Mutations in a minibinder modeled against pcoR

The target is the transcriptional regulatory protein pcoR from Gammaproteobacteria.

Target sequence: MQRILIVEDEQKTGRYLQQGLVEEGYQADLFNNGRDGLGAASKGQYDLIILDVMLPFLDGWQIISALRESGHEEPVLFLTAKDNVRDKVKGLELGADDYLIKPFDFTELVARVRTYCAGHARRPQQSAPSPI

Starting binder sequence: MSEEDRELARQLIRVLERFLRRLERMIRDPRLSPSVRARAQADYIIAQELLRSLKRFAGSDDGDDDEEELYELAEKVADLILRFARAIQ

Structure prediction before any mutation:
Amino acid sequence: MQRILIVEDEQKTGRYLQQGLVEEGYQADLFNNGRDGLGAASKGQYDLIILDVMLPFLDGWQIISALRESGHEEPVLFLTAKDNVRDKVKGLELGADDYLIKPFDFTELVARVRTYCAGHARRPQQSAPSPI
Amino acid sequence: MSEEDRELARQLIRVLERFLRRLERMIRDPRLSPSVRARAQADYIIAQELLRSLKRFAGSDDGDDDEEELYELAEKVADLILRFARAIQ
Repeated sequence: MQRILIVEDEQKTGRYLQQGLVEEGYQADLFNNGRDGLGAASKGQYDLIILDVMLPFLDGWQIISALRESGHEEPVLFLTAKDNVRDKVKGLELGADDYLIKPFDFTELVARVRTYCAGHARRPQQSAPSPI
Repeated sequence: MSEEDRELARQLIRVLERFLRRLERMIRDPRLSPSVRARAQADYIIAQELLRSLKRFAGSDDGDDDEEELYELAEKVADLILRFARAIQ
């Protein structure tokens, strides 16, 4: 069972994501603040991290920076409130893999999740680092 | 050009240069499928053109009227990189 970390402080959005992904057959851990989210990501082995940009205590930018600096390379999908090119560029510079703009269709979310969690069926070169 | 816009331009150049280095490695990696390498080759050409446009933009002085062009370049850079990531899965 593939494991997904969700870091999202909006209760409705977090539960929507978690419940929907569980119904699709994933294990989904939900945290509602950046500090606890970073702690979980640092200790757990997740197949994908879904990360809101705006979070209390540590924001999404700080979390991805800390994860990449400590050698975590799990795929990161950012959630953003607007199609804001400055945020997209910043996230790409910090090592994010993709974005999803709120509000989003659950079908679009699942497509992204399947894409980034499908590593076993189409295994890339394991030691080919490629932070953008 | 405002300082925020100068920072965006610097970020775009850094992001594109890192992307180009990644594409170069992928083009030469025999473990990757031919279709992935071919896509990396195609997008390398596009990324180089965008980088040249950004450097010409950054080398020309200035004026607030350049802001719209900078944001268009930013969108093209982000779209290129994200489309590439989705295409090679």

All structures here are models, and the binding effects drawn from them are estimates that no experiment has checked.

1. Asp65→Ala leaves predicted affinity essentially unchanged. Position 65 lies in a binder loop, and neither the acidic side chain nor the methyl group that replaces it makes lasting contact with the target. Elsewhere, binder Arg18 stops resting against target Glu93, with no evident cost. The starting sequence remains the working design.

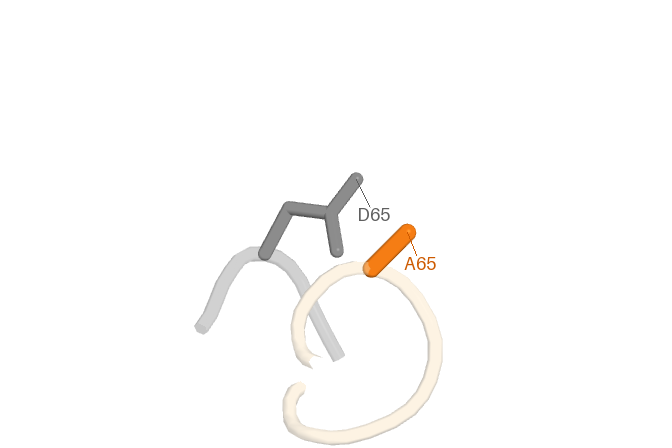
Asp65→Ala, with no target residue near enough to draw; in the close-ups, the old side chain is gray, the new one orange and target residues blue. In every panel, a dashed line is a polar contact in that particular model; the text counts only contacts that most of the models share.

2. Pro30→Arg is predicted to be harmless, though it brings no gain. This binder loop position stays clear of the target with either residue. Exchanging a rigid proline for a long, positively charged side chain is a considerable chemical change, but the arginine finds no partner on pcoR. The mutation is not retained.

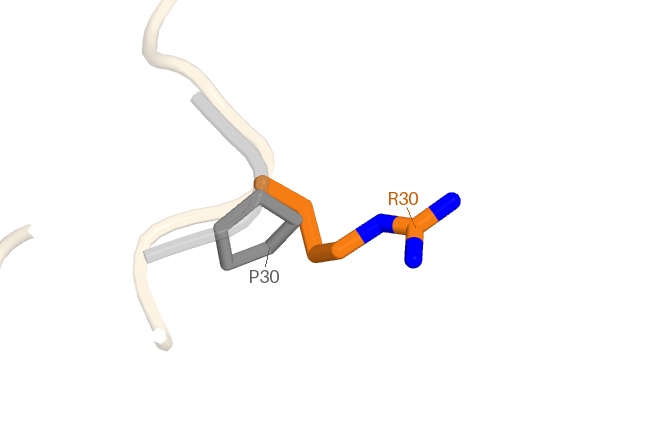
Pro30→Arg, with no target residue close enough to be shown.

3. Ile81→Val ranks level with the working design. In the binder's third helix, Ile81 lies against target Leu92, and valine keeps that hydrophobic contact. Both side chains are nonpolar and branched at the β-carbon, so the extra carbon of isoleucine appears dispensable here. The working design keeps Ile81.

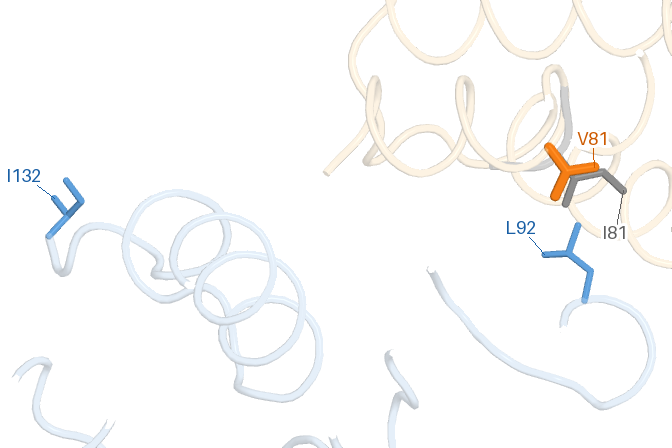
Ile81→Val, shown with target Leu92 and Ile132.

4. Gln11→His + Val15→Ile + Leu32→Arg causes a large decrease in predicted affinity. In the working design, two of these residues face the target from the binder's first helix: Gln11 lies along target Glu93 and hydrogen-bonds to it, while Val15 sits against Leu92 and Glu93. Binder Leu32 is in a loop and has no regular partner on the target. The mutant cannot be placed reliably on pcoR, so its contacts are unknown. A histidine ring and a larger residue at position 15 might crowd the surface around target Glu93, but no single mutation can be blamed. All three are discarded.

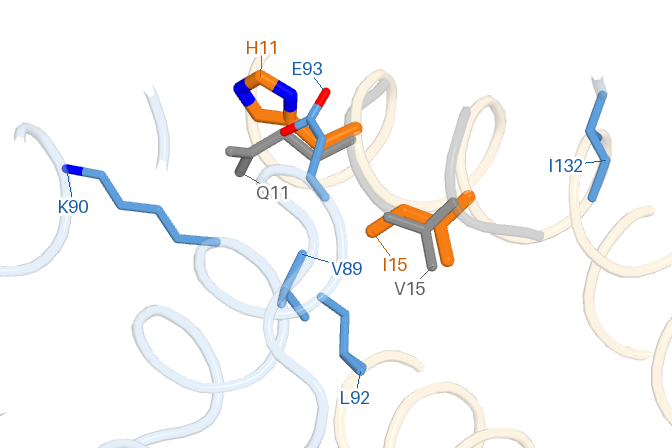
Val15→Ile and Gln11→His, shown with target Val89, Lys90, Leu92, Glu93 and Ile132.

5. Tyr71→Trp underperforms the working design in silico. Tyr71, in the binder's third helix, covers target Val85 and forms a hydrogen bond with target Arg86. The tryptophan mutant yields no dependable model of the complex. One possible reading is that the broad indole ring is hard to accommodate beside these two target residues, although no clash can be confirmed. Tyr71 stays in place.

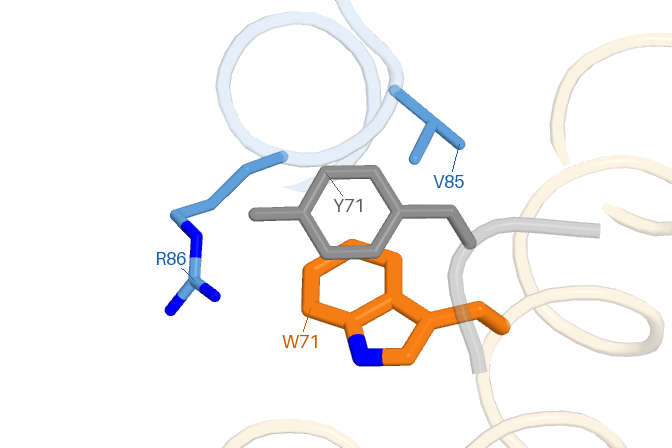
Tyr71→Trp, shown with target Val85 and Arg86.

6. Asp5→Lys is predicted to be harmful. Near the start of the binder's first helix, Asp5 forms a salt bridge with target Arg86. With lysine there, the binder's position on the target becomes uncertain. The likely explanation is electrostatic, since the mutation removes an attraction and puts a positive charge where it could repel the arginine. The working design retains Asp5.

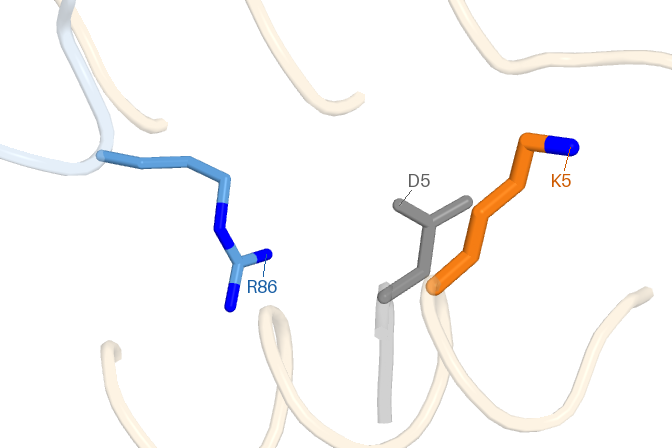
Asp5→Lys, shown with target Arg86.

7. Ala74→Gly makes no appreciable difference to the ranking. The methyl group of Ala74, in the binder's third helix, rests on target Val85, whereas glycine only grazes that residue. This small contact seems to contribute little. Glycine also tends to destabilize helices, but no net penalty shows here. The mutation is not carried forward.

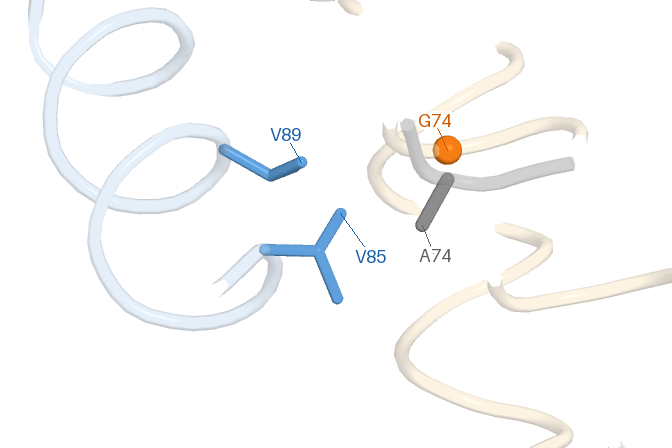
Ala74→Gly, shown with target Val85 and Val89.

8. Tyr71→Leu + Ile81→Val + Gln89→Asn increases predicted affinity. Binder Leu71 lies against target Arg86, giving up the tyrosine's hydrogen bond to that residue and its contact with target Val85. Val81 still meets target Leu92, and Asn89, at the binder's C-terminus, touches target Thr115 as the glutamine did. Elsewhere, binder Glu67 gains a salt bridge with target Arg86, and binder Gln11 loses its hydrogen bond to target Glu93. The smaller residue at position 71 may let the arginine reach Glu67, trading a neutral hydrogen bond for a charged pair. Ile81→Val was neutral alone in mutant 3, which points toward the other mutations or the combination, but the gain cannot be assigned to any one of them. The triple mutant becomes the working design.

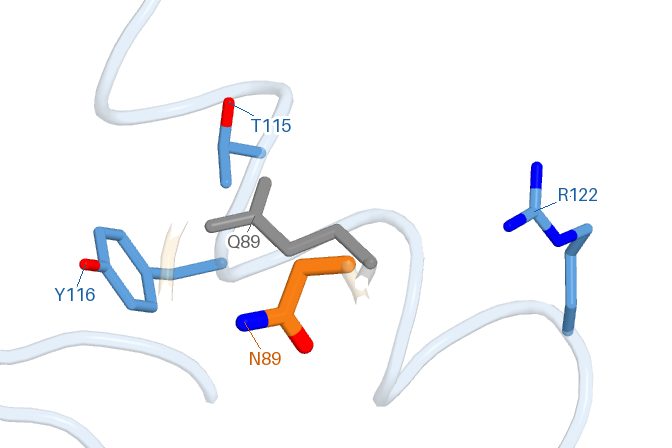
Gln89→Asn, shown with target Thr115, Tyr116 and Arg122.

9. Gly63→Thr neither raises nor lowers predicted affinity to any clear degree. The residue belongs to the acidic loop ahead of the binder's third helix and does not engage pcoR before or after the change. The loop apparently tolerates a branched, less flexible residue, but the interface gains nothing. The working design is unchanged.

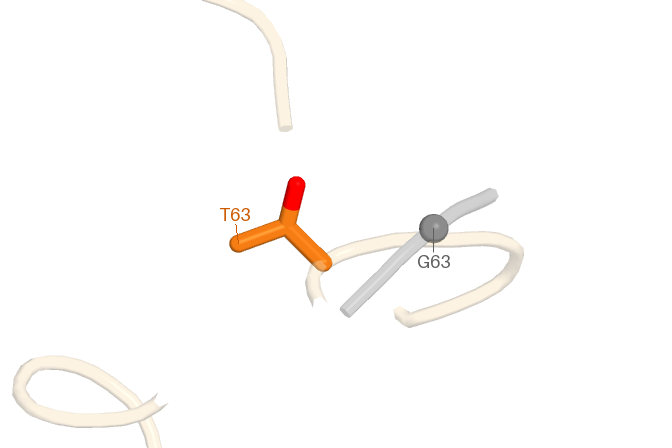
Gly63→Thr, with no target residue within drawing range.

10. Leu82→Glu ranks lower than the working design. From the binder's third helix, Leu82 reaches target Leu92 and the strand residues Asp98 and Tyr99. Glutamate stays against Tyr99 and adds a hydrogen bond to it, but it loses the Leu92 contact and brings a negative charge close to Asp98. Binder Glu4 also gains a salt bridge with target Arg86. The two new polar interactions are evidently not enough, probably because charge repulsion and the lost hydrophobic contact cost more. The mutation is dropped.

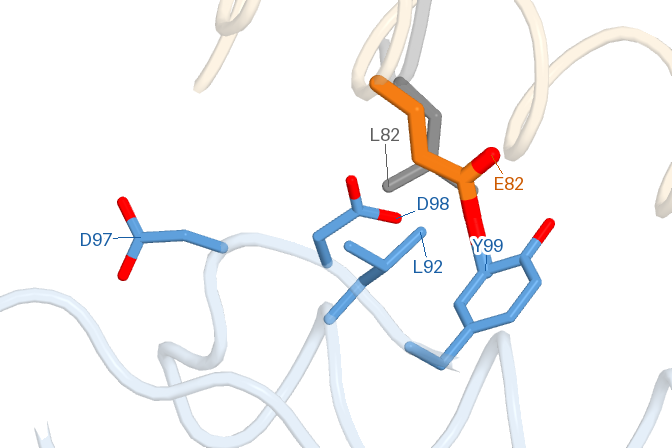
Leu82→Glu, shown with target Leu92, Asp97, Asp98 and Tyr99.

11. Arg25→Leu performs on a par with the working design in silico. Arg25, late in the binder's first helix, only brushes Pro131 near the end of the target chain, and leucine has no persistent contact at all. Neither the charge nor this marginal contact seems to matter much. Arg25 is kept.

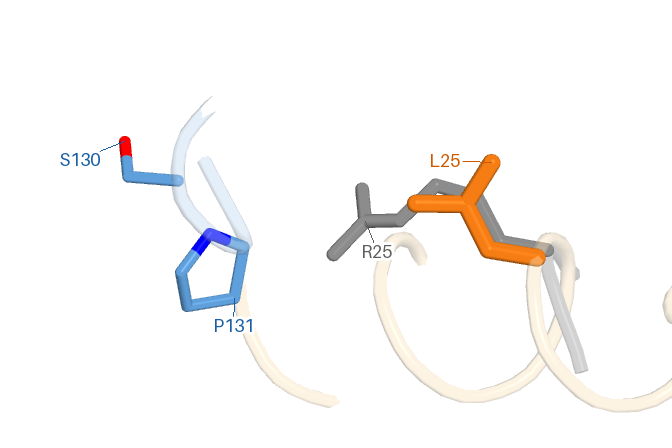
Arg25→Leu, shown with target Ser130 and Pro131.

12. With Leu12→Ile + Val15→Gly + Leu71→Ile, predicted affinity decreases sharply. All three binder positions touch the target in the working design: Leu12 at Val89, Val15 at Leu92 and Glu93, and Leu71 at Arg86. No trustworthy binding arrangement emerges for the mutant. Glycine at position 15 removes a hydrophobic side chain and may loosen the first helix, while the two isoleucines alter the shape of neighboring contact surfaces. Val15 is also replaced in mutant 4, which makes it a reasonable suspect, but neither mutant isolates its role. None of the three mutations is adopted.

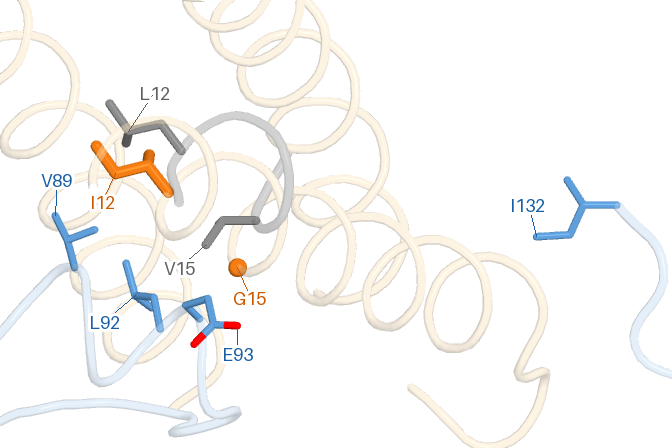
Val15→Gly and Leu12→Ile, shown with target Val89, Leu92, Glu93 and Ile132.

13. Phe19→Ala lowers predicted affinity. Neither residue at this position in the binder's first helix makes sustained contact with pcoR, so the interface contacts do not explain the loss. The aromatic ring may support the binder's own fold and help hold its contact helices in place, though this is conjecture. Phe19 remains in the working design.

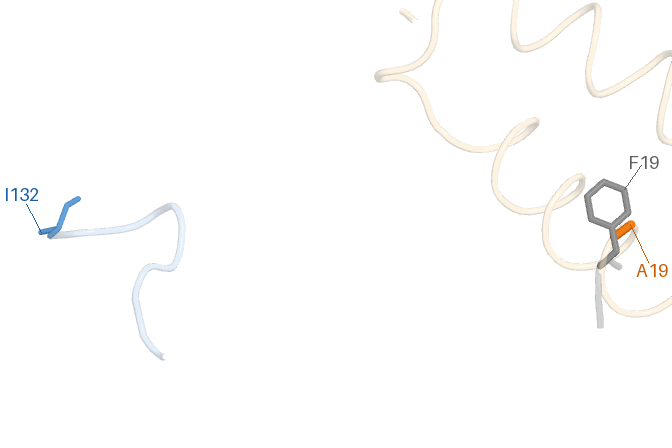
Phe19→Ala, shown with target Ile132.

14. Ala78→Val outperforms the working design in silico. Ala78, in the binder's third helix, scarcely reaches target Leu92, whereas valine settles against both Leu92 and Lys88. Its two additional carbons probably fill space that alanine leaves open, and the aliphatic stem of a lysine can serve as a nonpolar partner. The gain comes despite two other shifts: binder Leu82 loses contact with target Leu92, and binder Arg22 approaches the like-charged target Arg123. Val78 joins the working design.

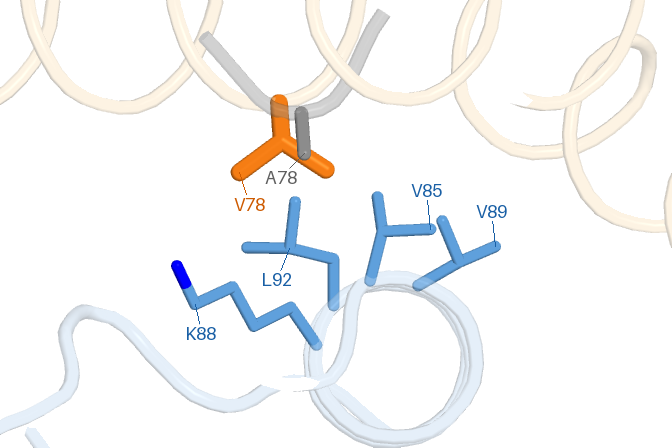
Ala78→Val, shown with target Val85, Lys88, Val89 and Leu92.

15. Asp61→Pro has no clear effect on predicted affinity. Like positions 63 and 65, this site lies in the binder's acidic loop, and neither residue holds any contact with the target. Removing a charge and restricting the backbone appear to be tolerated here. The mutation is set aside.

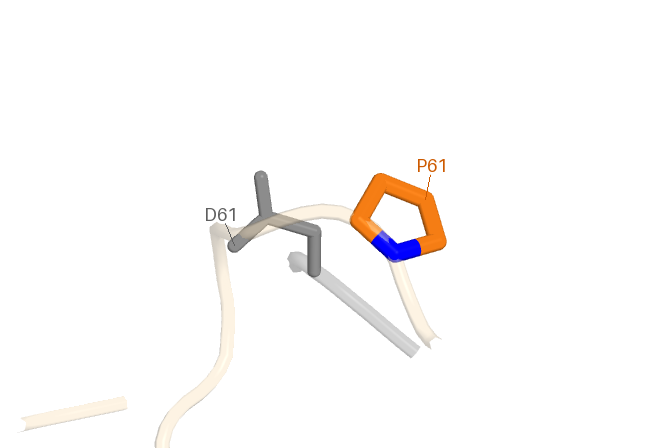
Asp61→Pro, with no target residue near enough to appear.

16. Leu71→Val is predicted to be neither helpful nor harmful. In the current working design, binder Leu71 makes only glancing contact with target Val85 and Arg86, and valine retains just a light touch on Val85. Binder Glu4 also stops leaning on target Arg86. Together with mutants 5 and 8, this suggests that position 71 accepts modest aliphatic side chains more readily than a very bulky ring, and that close packing there is not essential. Leu71 is retained.

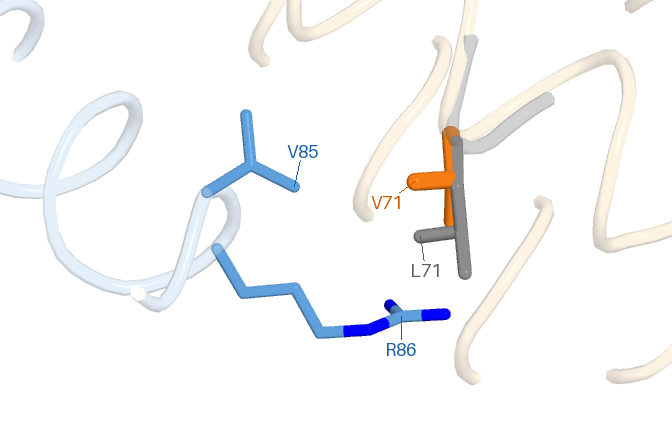
Leu71→Val, shown with target Val85 and Arg86.

17. Ala74→Gly, now in the background carrying Leu71 and Val78, again ranks alongside the working design. As in mutant 7, the binder's contact with target Val85 at this position becomes faint. This time binder Leu71 closes in on Val85, which may compensate, while binder Glu4 loses its nonpolar contact with target Arg86. The methyl group thus appears dispensable in both backgrounds, but removing it offers no advantage, and Ala74 stays.

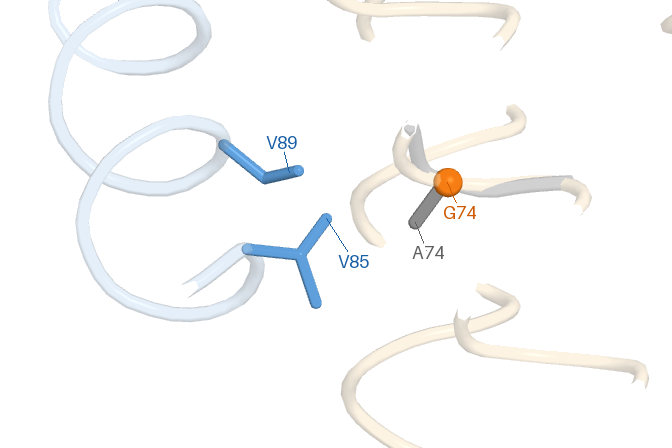
Ala74→Gly, shown with target Val85 and Val89.

18. Leu82→Val is predicted to be helpful. In the working design, binder Leu82 lies only against target Asp98, a charged residue that is a poor match for a hydrocarbon side chain. Valine instead contacts target Leu92 and Tyr99. Binder Val78 also extends its contacts to target Val89, while binder Glu4 no longer rests against target Arg86. The shorter side chain may let the third helix seat more closely on the hydrophobic surface. That reading agrees with mutant 10, in which glutamate loses Leu92 and places a like charge near Asp98. Val82 is carried forward.

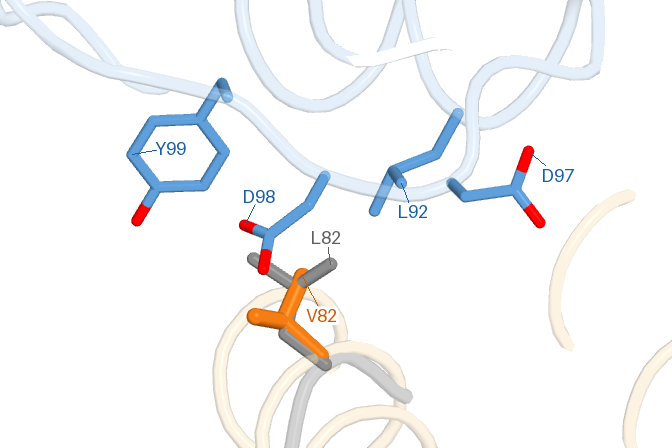
Leu82→Val, shown with target Leu92, Asp97, Asp98 and Tyr99.

The best design overall is mutant 18, which carries Tyr71→Leu + Ala78→Val + Ile81→Val + Leu82→Val + Gln89→Asn. It ranks far higher than the starting design, and its interface is modeled with confidence.

Final binder sequence: MSEEDRELARQLIRVLERFLRRLERMIRDPRLSPSVRARAQADYIIAQELLRSLKRFAGSDDGDDDEEELLELAEKVVDLVVRFARAIN

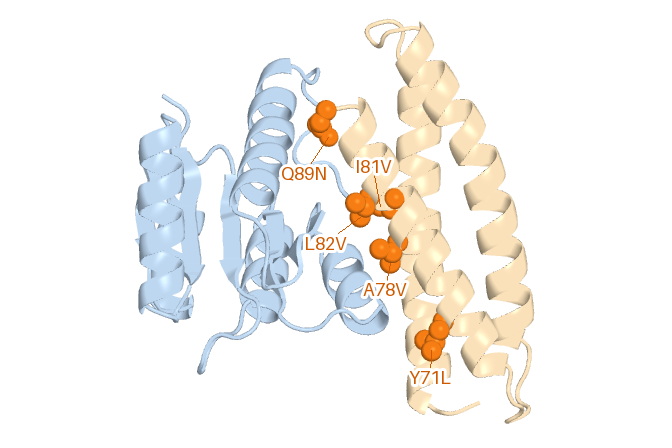
The whole final complex, with the target in pale blue, the binder in pale orange and the side chains that differ from the start as orange spheres.

The predictions favor a binder that covers the target helix bearing Val85, Val89 and Leu92 with closely fitted aliphatic side chains. Leu8, Leu12 and Val15 supply these from the binder's first helix, and Val78, Val81 and Val82 from its third. The clearest single gains come from valine at positions 78 and 82, one an enlargement and the other a reduction, so fit appears to matter more than bulk. Position 81 accepts isoleucine or valine, position 74 alanine or glycine, and position 71 leucine or valine.

Around this patch, the models favor complementary charges. Binder Asp5 and Glu67 pair with target Arg86, binder Arg14 with target Glu93, and binder Arg86 with target Asp98, although it also sits near the like-charged target Arg112. Binder Arg18 hydrogen-bonds to the backbone of target Leu92 and Glu93, and binder Asn89 rests against target Thr115 and Tyr116. Among the salt-bridging residues, only Asp5 is probed by mutation.

The predictions disfavor lysine at binder position 5, glutamate at 82, tryptophan at 71 and alanine in place of Phe19. They also suggest caution around binder positions 11, 12 and 15, which are changed only in combinations that fare very poorly. The substitutions at binder positions 25, 30, 61, 63 and 65, which have little or no contact with pcoR, bring no predicted benefit.